Interviewer: The binder covers a mostly helical surface on a SIR2-like domain-containing protein from Actinomycetes, where leucines, alanines and aromatic rings lie among charged side chains.

The target sequence is: MDDADWRRLIDQLRSGDCTPFLGAGACYGTLPTGSELSRKWANNYKYPFPDDHDLARVMQYAAVLEGDPVSLKEQICEYLRSHGLPDFAHAGEPHALLAKFKLRVFLTTNYDNFLVEALGGAGKAASTAICSWADRNPQETPELPEPSVDEPLVYHLHGSWTEPSSLVLIEDDYLEYLANVAAAQASGNRTLIPIPVLRAMTTRPLLFVGYSLQDWTFRVLFHGLLRAIPAVRLRRHVSVQLLPPVNTPIAEAEERAKQYLVRYLDAGWRISIFWGTAAQFCDELRRRLGPDA

The starting 84-residue minibinder is: SGSDEEILAEHDRKMLLEMMRALKEKGGVDISEEEIKKTVDIAVDYMKKYGITLFEMFLVLVIFVKEGMTPEELEEFIDFLFGQ

Computed backbone of the complex, before any changes:
């Protein structure tokens, strides 16, 4: 990202013209990584295959042995909750930093409540909503309050640990999620995404924090959901991505990422990339905001 | 072992078949069962070639269907994404 990208991002954050998208990397240092979680459950269930780092595959195996996928999801939620909250006073902590801005909608593929807690610490009364990605049998869906700076909305795309059955965790969940998203695109039916969330995604630039291009979650988000929303291409987005391998020049990796995004998200997608961890991004943002921010 | 690799490959084939059939049924895509089987065969071969995970291939197949790719375009796409 160059200085013009940073100035634009800072102006957008200060004016509330931004919709954050948080991934698992935003929780680094507080929650286990997907690979650590995978290996722990692989050990617990004596997973017999060499790919014990593949969370969704290990969890599919564990769910079959449990005979009840919801029971497995309850175990995961309990385990994750036991890790407590991030240190919101830490300079590299992204939830607390983002909670200070005049942002109305926060999107996440994470299960935790860290956005709600950080917003509460900033004196805000966040509402939460969870994506109904399973087969659509219309439930009485509560009307979402209109999001505001003082009462922002936190939207969970892959479920929340407050409702274990809502988690997109095992292979079967991802299959159903992708199939239902693809079907909604084909039929023009947009009941999967609430109107306030869709408005936030289509009228404001997106800020992705805690993802990498290698993450299955990020790829599902781009190809399964965002691709179906052409108006998203009207804005220049920012993506915080993990650093490339040591032997790959950053410029080459950036060009490959842009080619990937343009090819599969259509021409007109404009994404500025910050190569680094969520913590490194927060440190650089704080440095550019200065002491009064 | 080789037996483990065969079990995983059969699982992956089954899941990819289910995905393609779901895309056909839910998405209203006009693709024959014969074309589904051929596409899944290509996908499984490329998963072995590049060490592609099942979920990475799910994503590729969603794009394949949505873009109306030919088999040659699918192979070029997989080579572009995973061939380096």

How do they fit together?

Designer: Binder helix 1 runs from the target's loop residue Phe49 past Glu171 to Leu175 and Leu178. Helix 3 shares that helical patch and extends to target His223, while helix 4 meets target Tyr260 and Tyr264. All structures and outcomes here are computed, and no experiment supports what they say about binding.

Interviewer: The first round is E56Y. What does that replace?

Designer: A helix 3 glutamate that forms a salt bridge with target Arg219. The mutation is expected to reduce affinity sharply. No reliable binding arrangement emerges, perhaps because tyrosine cannot supply the negative charge. The start remains the incumbent, the best design so far, on which each round builds.

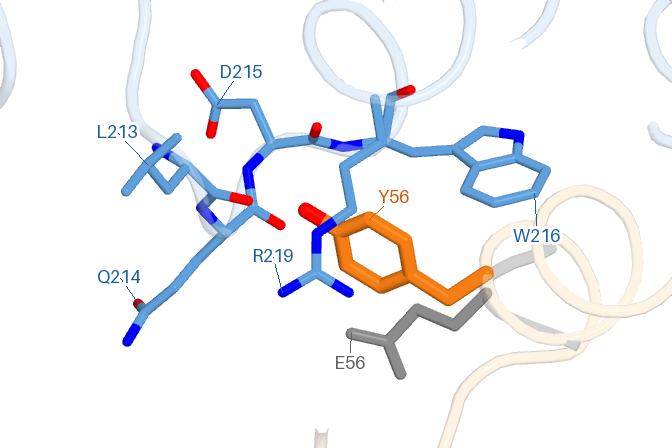
E56Y laid onto the earlier pose, with the old side chain gray, the new one orange and target residues, including Trp216 and Arg219, blue. The close-ups each come from a single predicted structure, whose polar contacts are dashed; the text goes by what most predictions agree on, which may be fewer bonds.

Interviewer: What about E56W at the same position?

Designer: It removes the same partner for target Arg219, and it ranks far worse. Again the binder cannot be placed with confidence. Both replacements are neutral and bulky, so lost charge, crowding or both could be responsible.

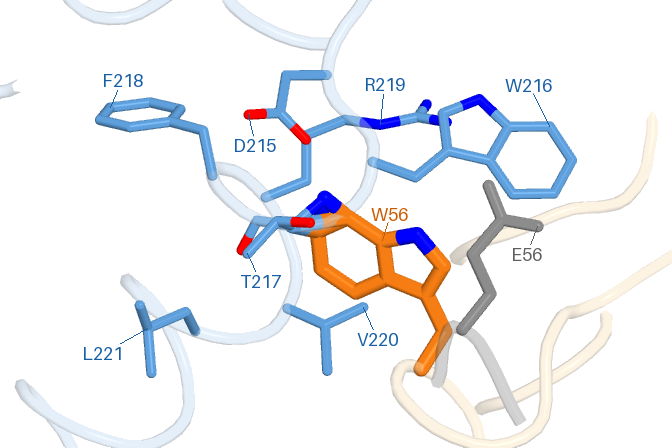
E56W with target Asp215, Trp216, Arg219 and their neighbours.

Interviewer: How does H11Y fare in helix 1?

Designer: Binder His11 rests against target Glu171 and hydrogen-bonds to it. Tyrosine is predicted to destabilize the complex greatly, leaving no trustworthy pose. It can donate a hydrogen bond too, but its longer reach may not suit this spacing.

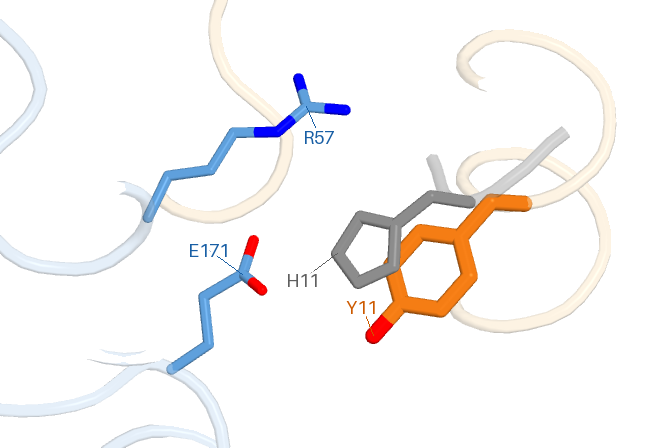
H11Y beside target Arg57 and Glu171.

Interviewer: And M69R?

Designer: Met69 sits in a binder loop without consistent target contact. The variant ranks about level with the incumbent and is not kept. Arginine finds no steady partner either, although the pose shifts: binder Glu18 reaches target Leu175, and binder Phe55 leaves target Ala56, Glu171 and Trp216. The contacts do not explain that shift.

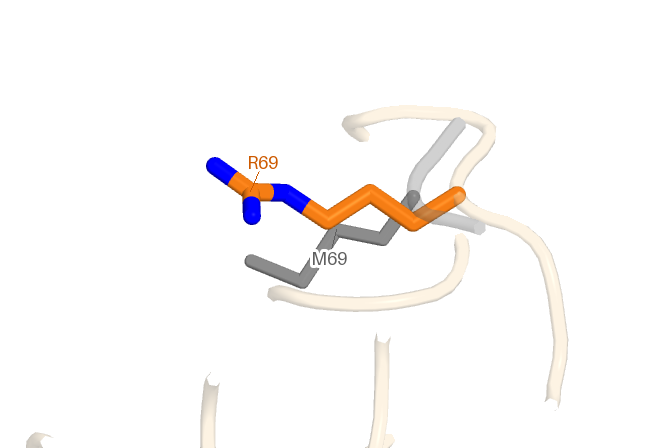
M69R with the old binder laid onto the new pose and no target residue near enough to draw.

Interviewer: The next round pairs I7M with G27W. Where are they?

Designer: Both are in helix 1, where Ile7 leans on target Phe49 and Gly27 just grazes target Ala183 and Ala186. Together they are predicted to diminish binding severely, and the binder's placement becomes uncertain. Tryptophan may be too large for the gap, but the effects of the two mutations cannot be separated.

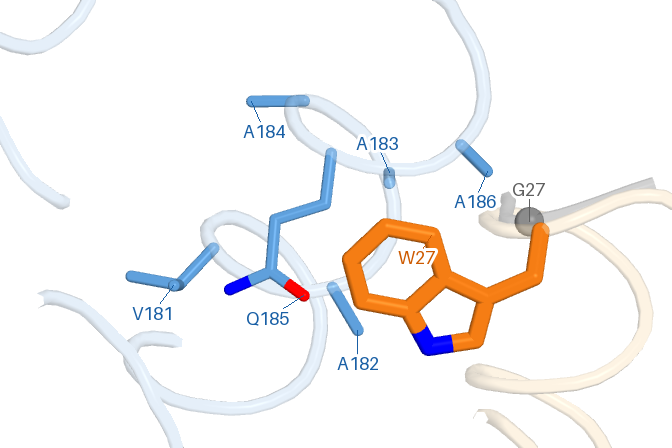
G27W laid onto the earlier pose, near target Ala182, Ala183 and Ala186.

Interviewer: What happens with M19F?

Designer: Met19, in helix 1, lies against target Leu175 and Leu178. Phenylalanine is expected to enhance affinity greatly, and this variant becomes the incumbent. The ring keeps both leucines and adds target Ala179, probably covering this nonpolar patch more fully than flexible methionine does. Nearby, binder Met15 gains target Asp172 and binder Glu18 gains Leu175, though some contacts lapse, including binder Leu8 with target Arg57.

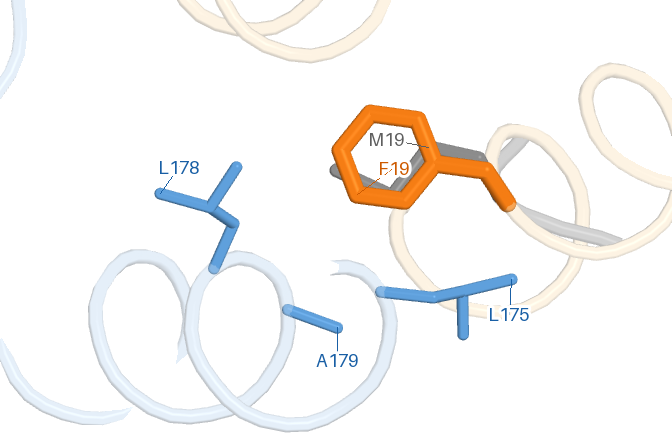
M19F with target Leu175, Leu178 and Ala179.

Interviewer: How does L81R compare with that design?

Designer: Leu81, in helix 4, nestles against target Trp216 and Tyr260. With arginine the design ranks far worse. The new side chain still touches both rings, but among other shifts, binder Phe77 loses target Tyr264 and binder Thr53 loses target Asp54. A likely cost is holding a charge in an aromatic site that suits leucine.

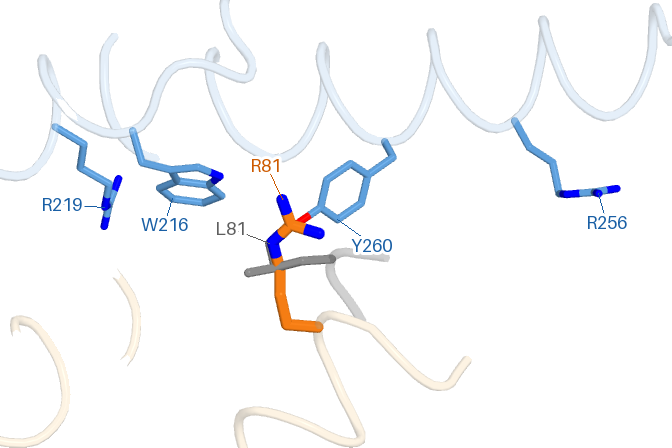
L81R among target Trp216, Arg219, Arg256 and Tyr260.

Interviewer: And F80N, next door?

Designer: In the incumbent, binder Phe80 contacts target Tyr260 and Tyr264. Predicted affinity is essentially unchanged, so phenylalanine stays. Asparagine only brushes target Arg263, while binder Leu8 regains target Arg57 and binder Phe58 meets target Leu178. Either the ring contributes little or adjustments elsewhere offset its loss.

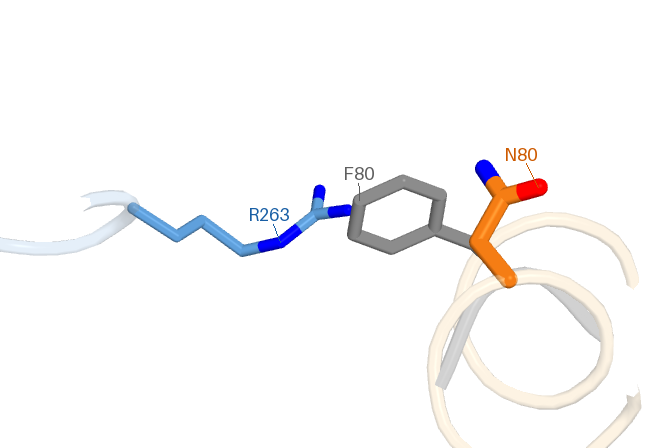
F80N near target Arg263, with the old binder laid onto the new pose.

Interviewer: What do E18K and G27L do together?

Designer: In helix 1, Glu18 touches target Leu175 but lies near the like charge of target Asp172, and Gly27 scarcely reaches target Ala183 and Ala186. The pair is predicted to boost binding, and both join Phe19 in the incumbent. Lys18 keeps the leucine contact and forms a salt bridge with Asp172, while Leu27 settles on target Ala182 and Ala183. Turning repulsion into attraction and covering alanines are both plausible benefits, but neither mutation is assessed alone.

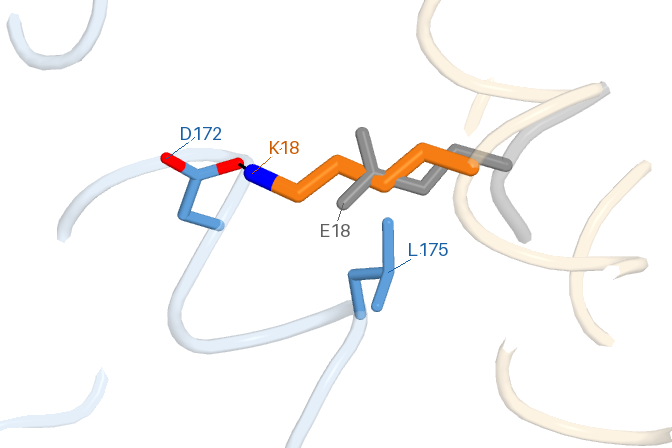
E18K beside target Asp172 and Leu175.

Interviewer: Then comes V62L with F77Y. What is there beforehand?

Designer: Val62 in helix 3 skims target Leu178 and Ala182, and Phe77 in helix 4 rests on target Tyr264. The ranking hardly moves, and neither is carried forward. Leu62 reaches target His223, while Tyr77 contacts target Arg263 and hydrogen-bonds to Tyr264. Binder Phe19 loses target Ala179, however, so gains and losses may cancel.

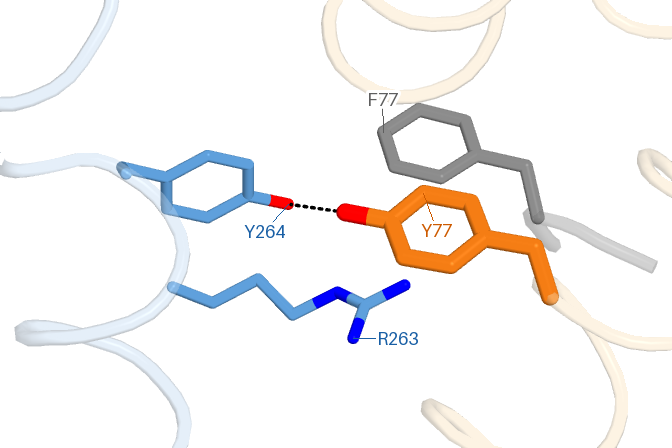
F77Y with target Arg263 and Tyr264.

Interviewer: What about F58M?

Designer: Phe58, in helix 3, covers target Leu175 and Leu178. The complex is predicted to be about as stable with methionine, and the incumbent stands. Met58 touches target Tyr174 and Leu175, while binder Leu59 picks up Leu178. Another sizeable nonpolar side chain apparently serves here.

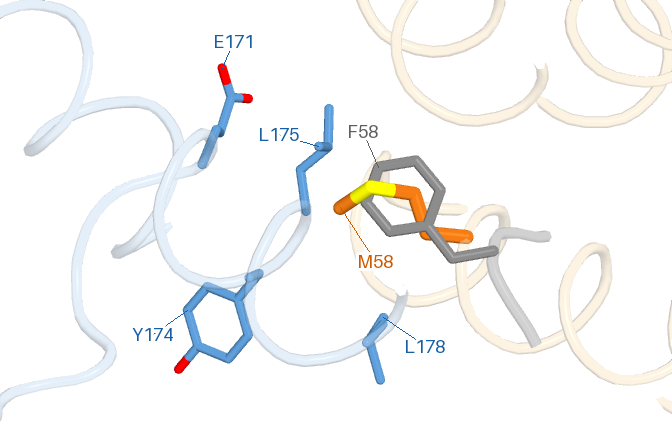
F58M among target Glu171, Tyr174, Leu175 and Leu178.

Interviewer: How does the round with M15R and L23V go?

Designer: On helix 1, Met15 lies across target Glu171 and Asp172, and Leu23 meets target Ala179. A large reduction in affinity is expected. Arg15 forms salt bridges with both acids and Val23 retains the alanine, yet binder Lys18 loses its bridge to Asp172. Arginine may compete with that lysine, or valine, a poorer helix former, may be the problem. New salt bridges alone do not guarantee a better design.

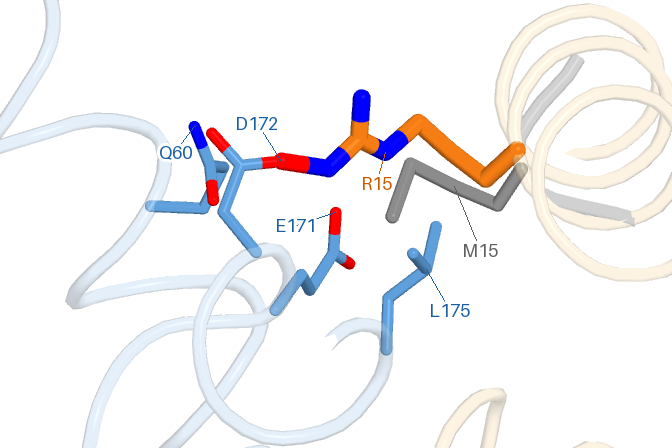
M15R with target Gln60, Glu171, Asp172 and Leu175.

Interviewer: And F55V?

Designer: Phe55, in helix 3, touches target Ala56, Glu171, Tyr174 and Trp216. Valine is predicted to stabilize the complex and enters the incumbent. It keeps only Tyr174, but binder Phe58 now reaches that tyrosine too, and binder Thr53 regains target Asp54. The smaller side chain may let its neighbours sit more snugly.

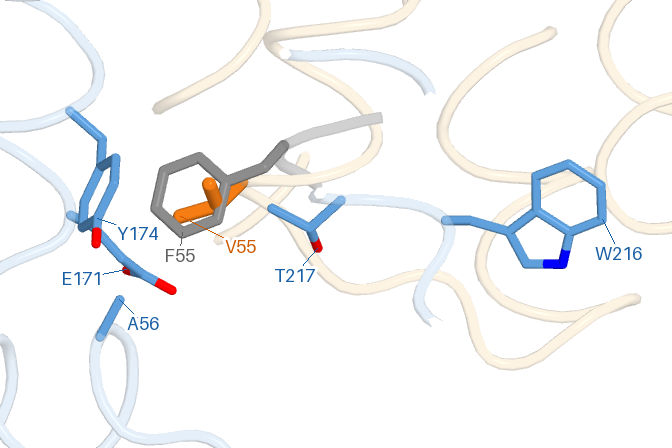
F55V among target Ala56, Glu171, Tyr174 and Trp216.

Interviewer: What does L59K change?

Designer: Leu59, also in helix 3, contacts target Leu178 and Val220. Lysine ranks about the same and is not adopted. It keeps both partners, adds target Trp216 and Thr217, hydrogen-bonds to that threonine and forms a salt bridge with target Asp215. The cost of drawing its charge out of water may consume those gains.

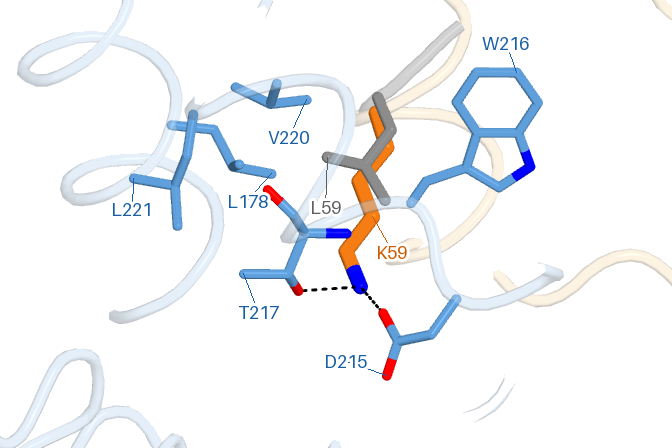
L59K with target Leu178, Asp215, Trp216, Thr217 and Val220.

Interviewer: How about D4P?

Designer: Asp4, near the beginning of helix 1, sits against target Phe49 and Pro50. No real change in binding is predicted, so aspartate stays. Proline holds on to Phe49 alone. A helix's first turn often tolerates proline, and the lost contact seems to matter little.

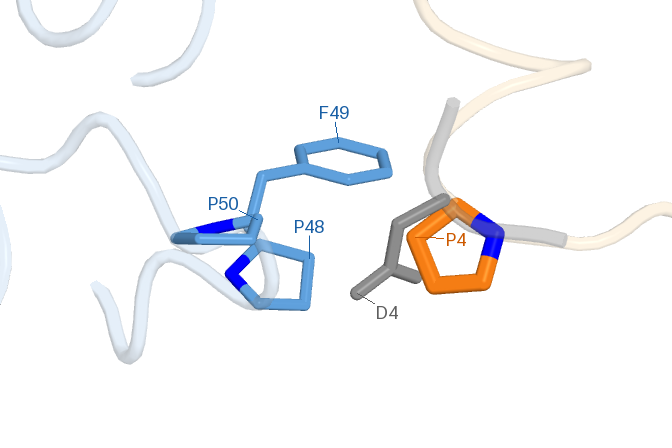
D4P beside target Pro48, Phe49 and Pro50.

Interviewer: Which design comes out best overall?

Designer: The one carrying E18K, M19F, G27L and F55V. It ranks far better than the start, and its interface is predicted with confidence.

Its sequence is: SGSDEEILAEHDRKMLLKFMRALKEKLGVDISEEEIKKTVDIAVDYMKKYGITLVEMFLVLVIFVKEGMTPEELEEFIDFLFGQ

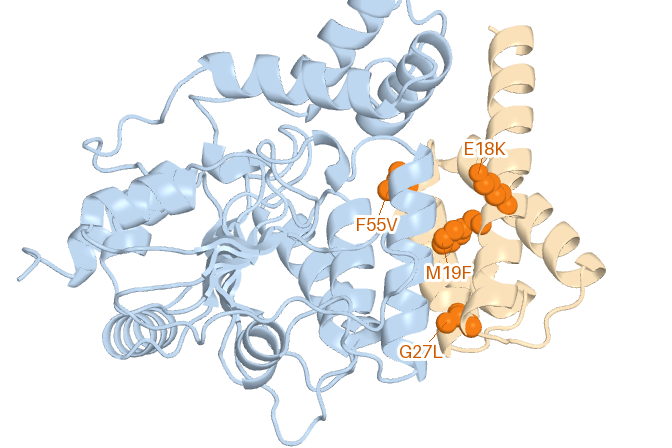
The whole final complex, with the target pale blue, the binder pale orange and side chains that differ from the start as orange spheres.

Interviewer: So what does this target want from a binder?

Designer: The predictions favor nonpolar cover along the target helix from Tyr174 to Ala182. On the binder, that means phenylalanine at 19, compact valine rather than phenylalanine at 55, and phenylalanine or methionine at 58. They also favor lysine at 18, facing target Asp172, together with leucine at 27.

Around that core, they favor keeping binder His11 against target Glu171, leucine at 81 against target Tyr260, and glutamate at 56, although its initial bridge to target Arg219 is not among the final contacts. Binder positions 4, 59, 69 and 80 accept the substitutions tried, as do 62 and 77 jointly.

The binder changes to avoid are large aromatics at 56, tyrosine at 11, arginine at 81, and the combinations I7M with G27W and M15R with L23V. Overall, the predictions favor side chains whose size and charge fit their surroundings over those that simply touch more of the target.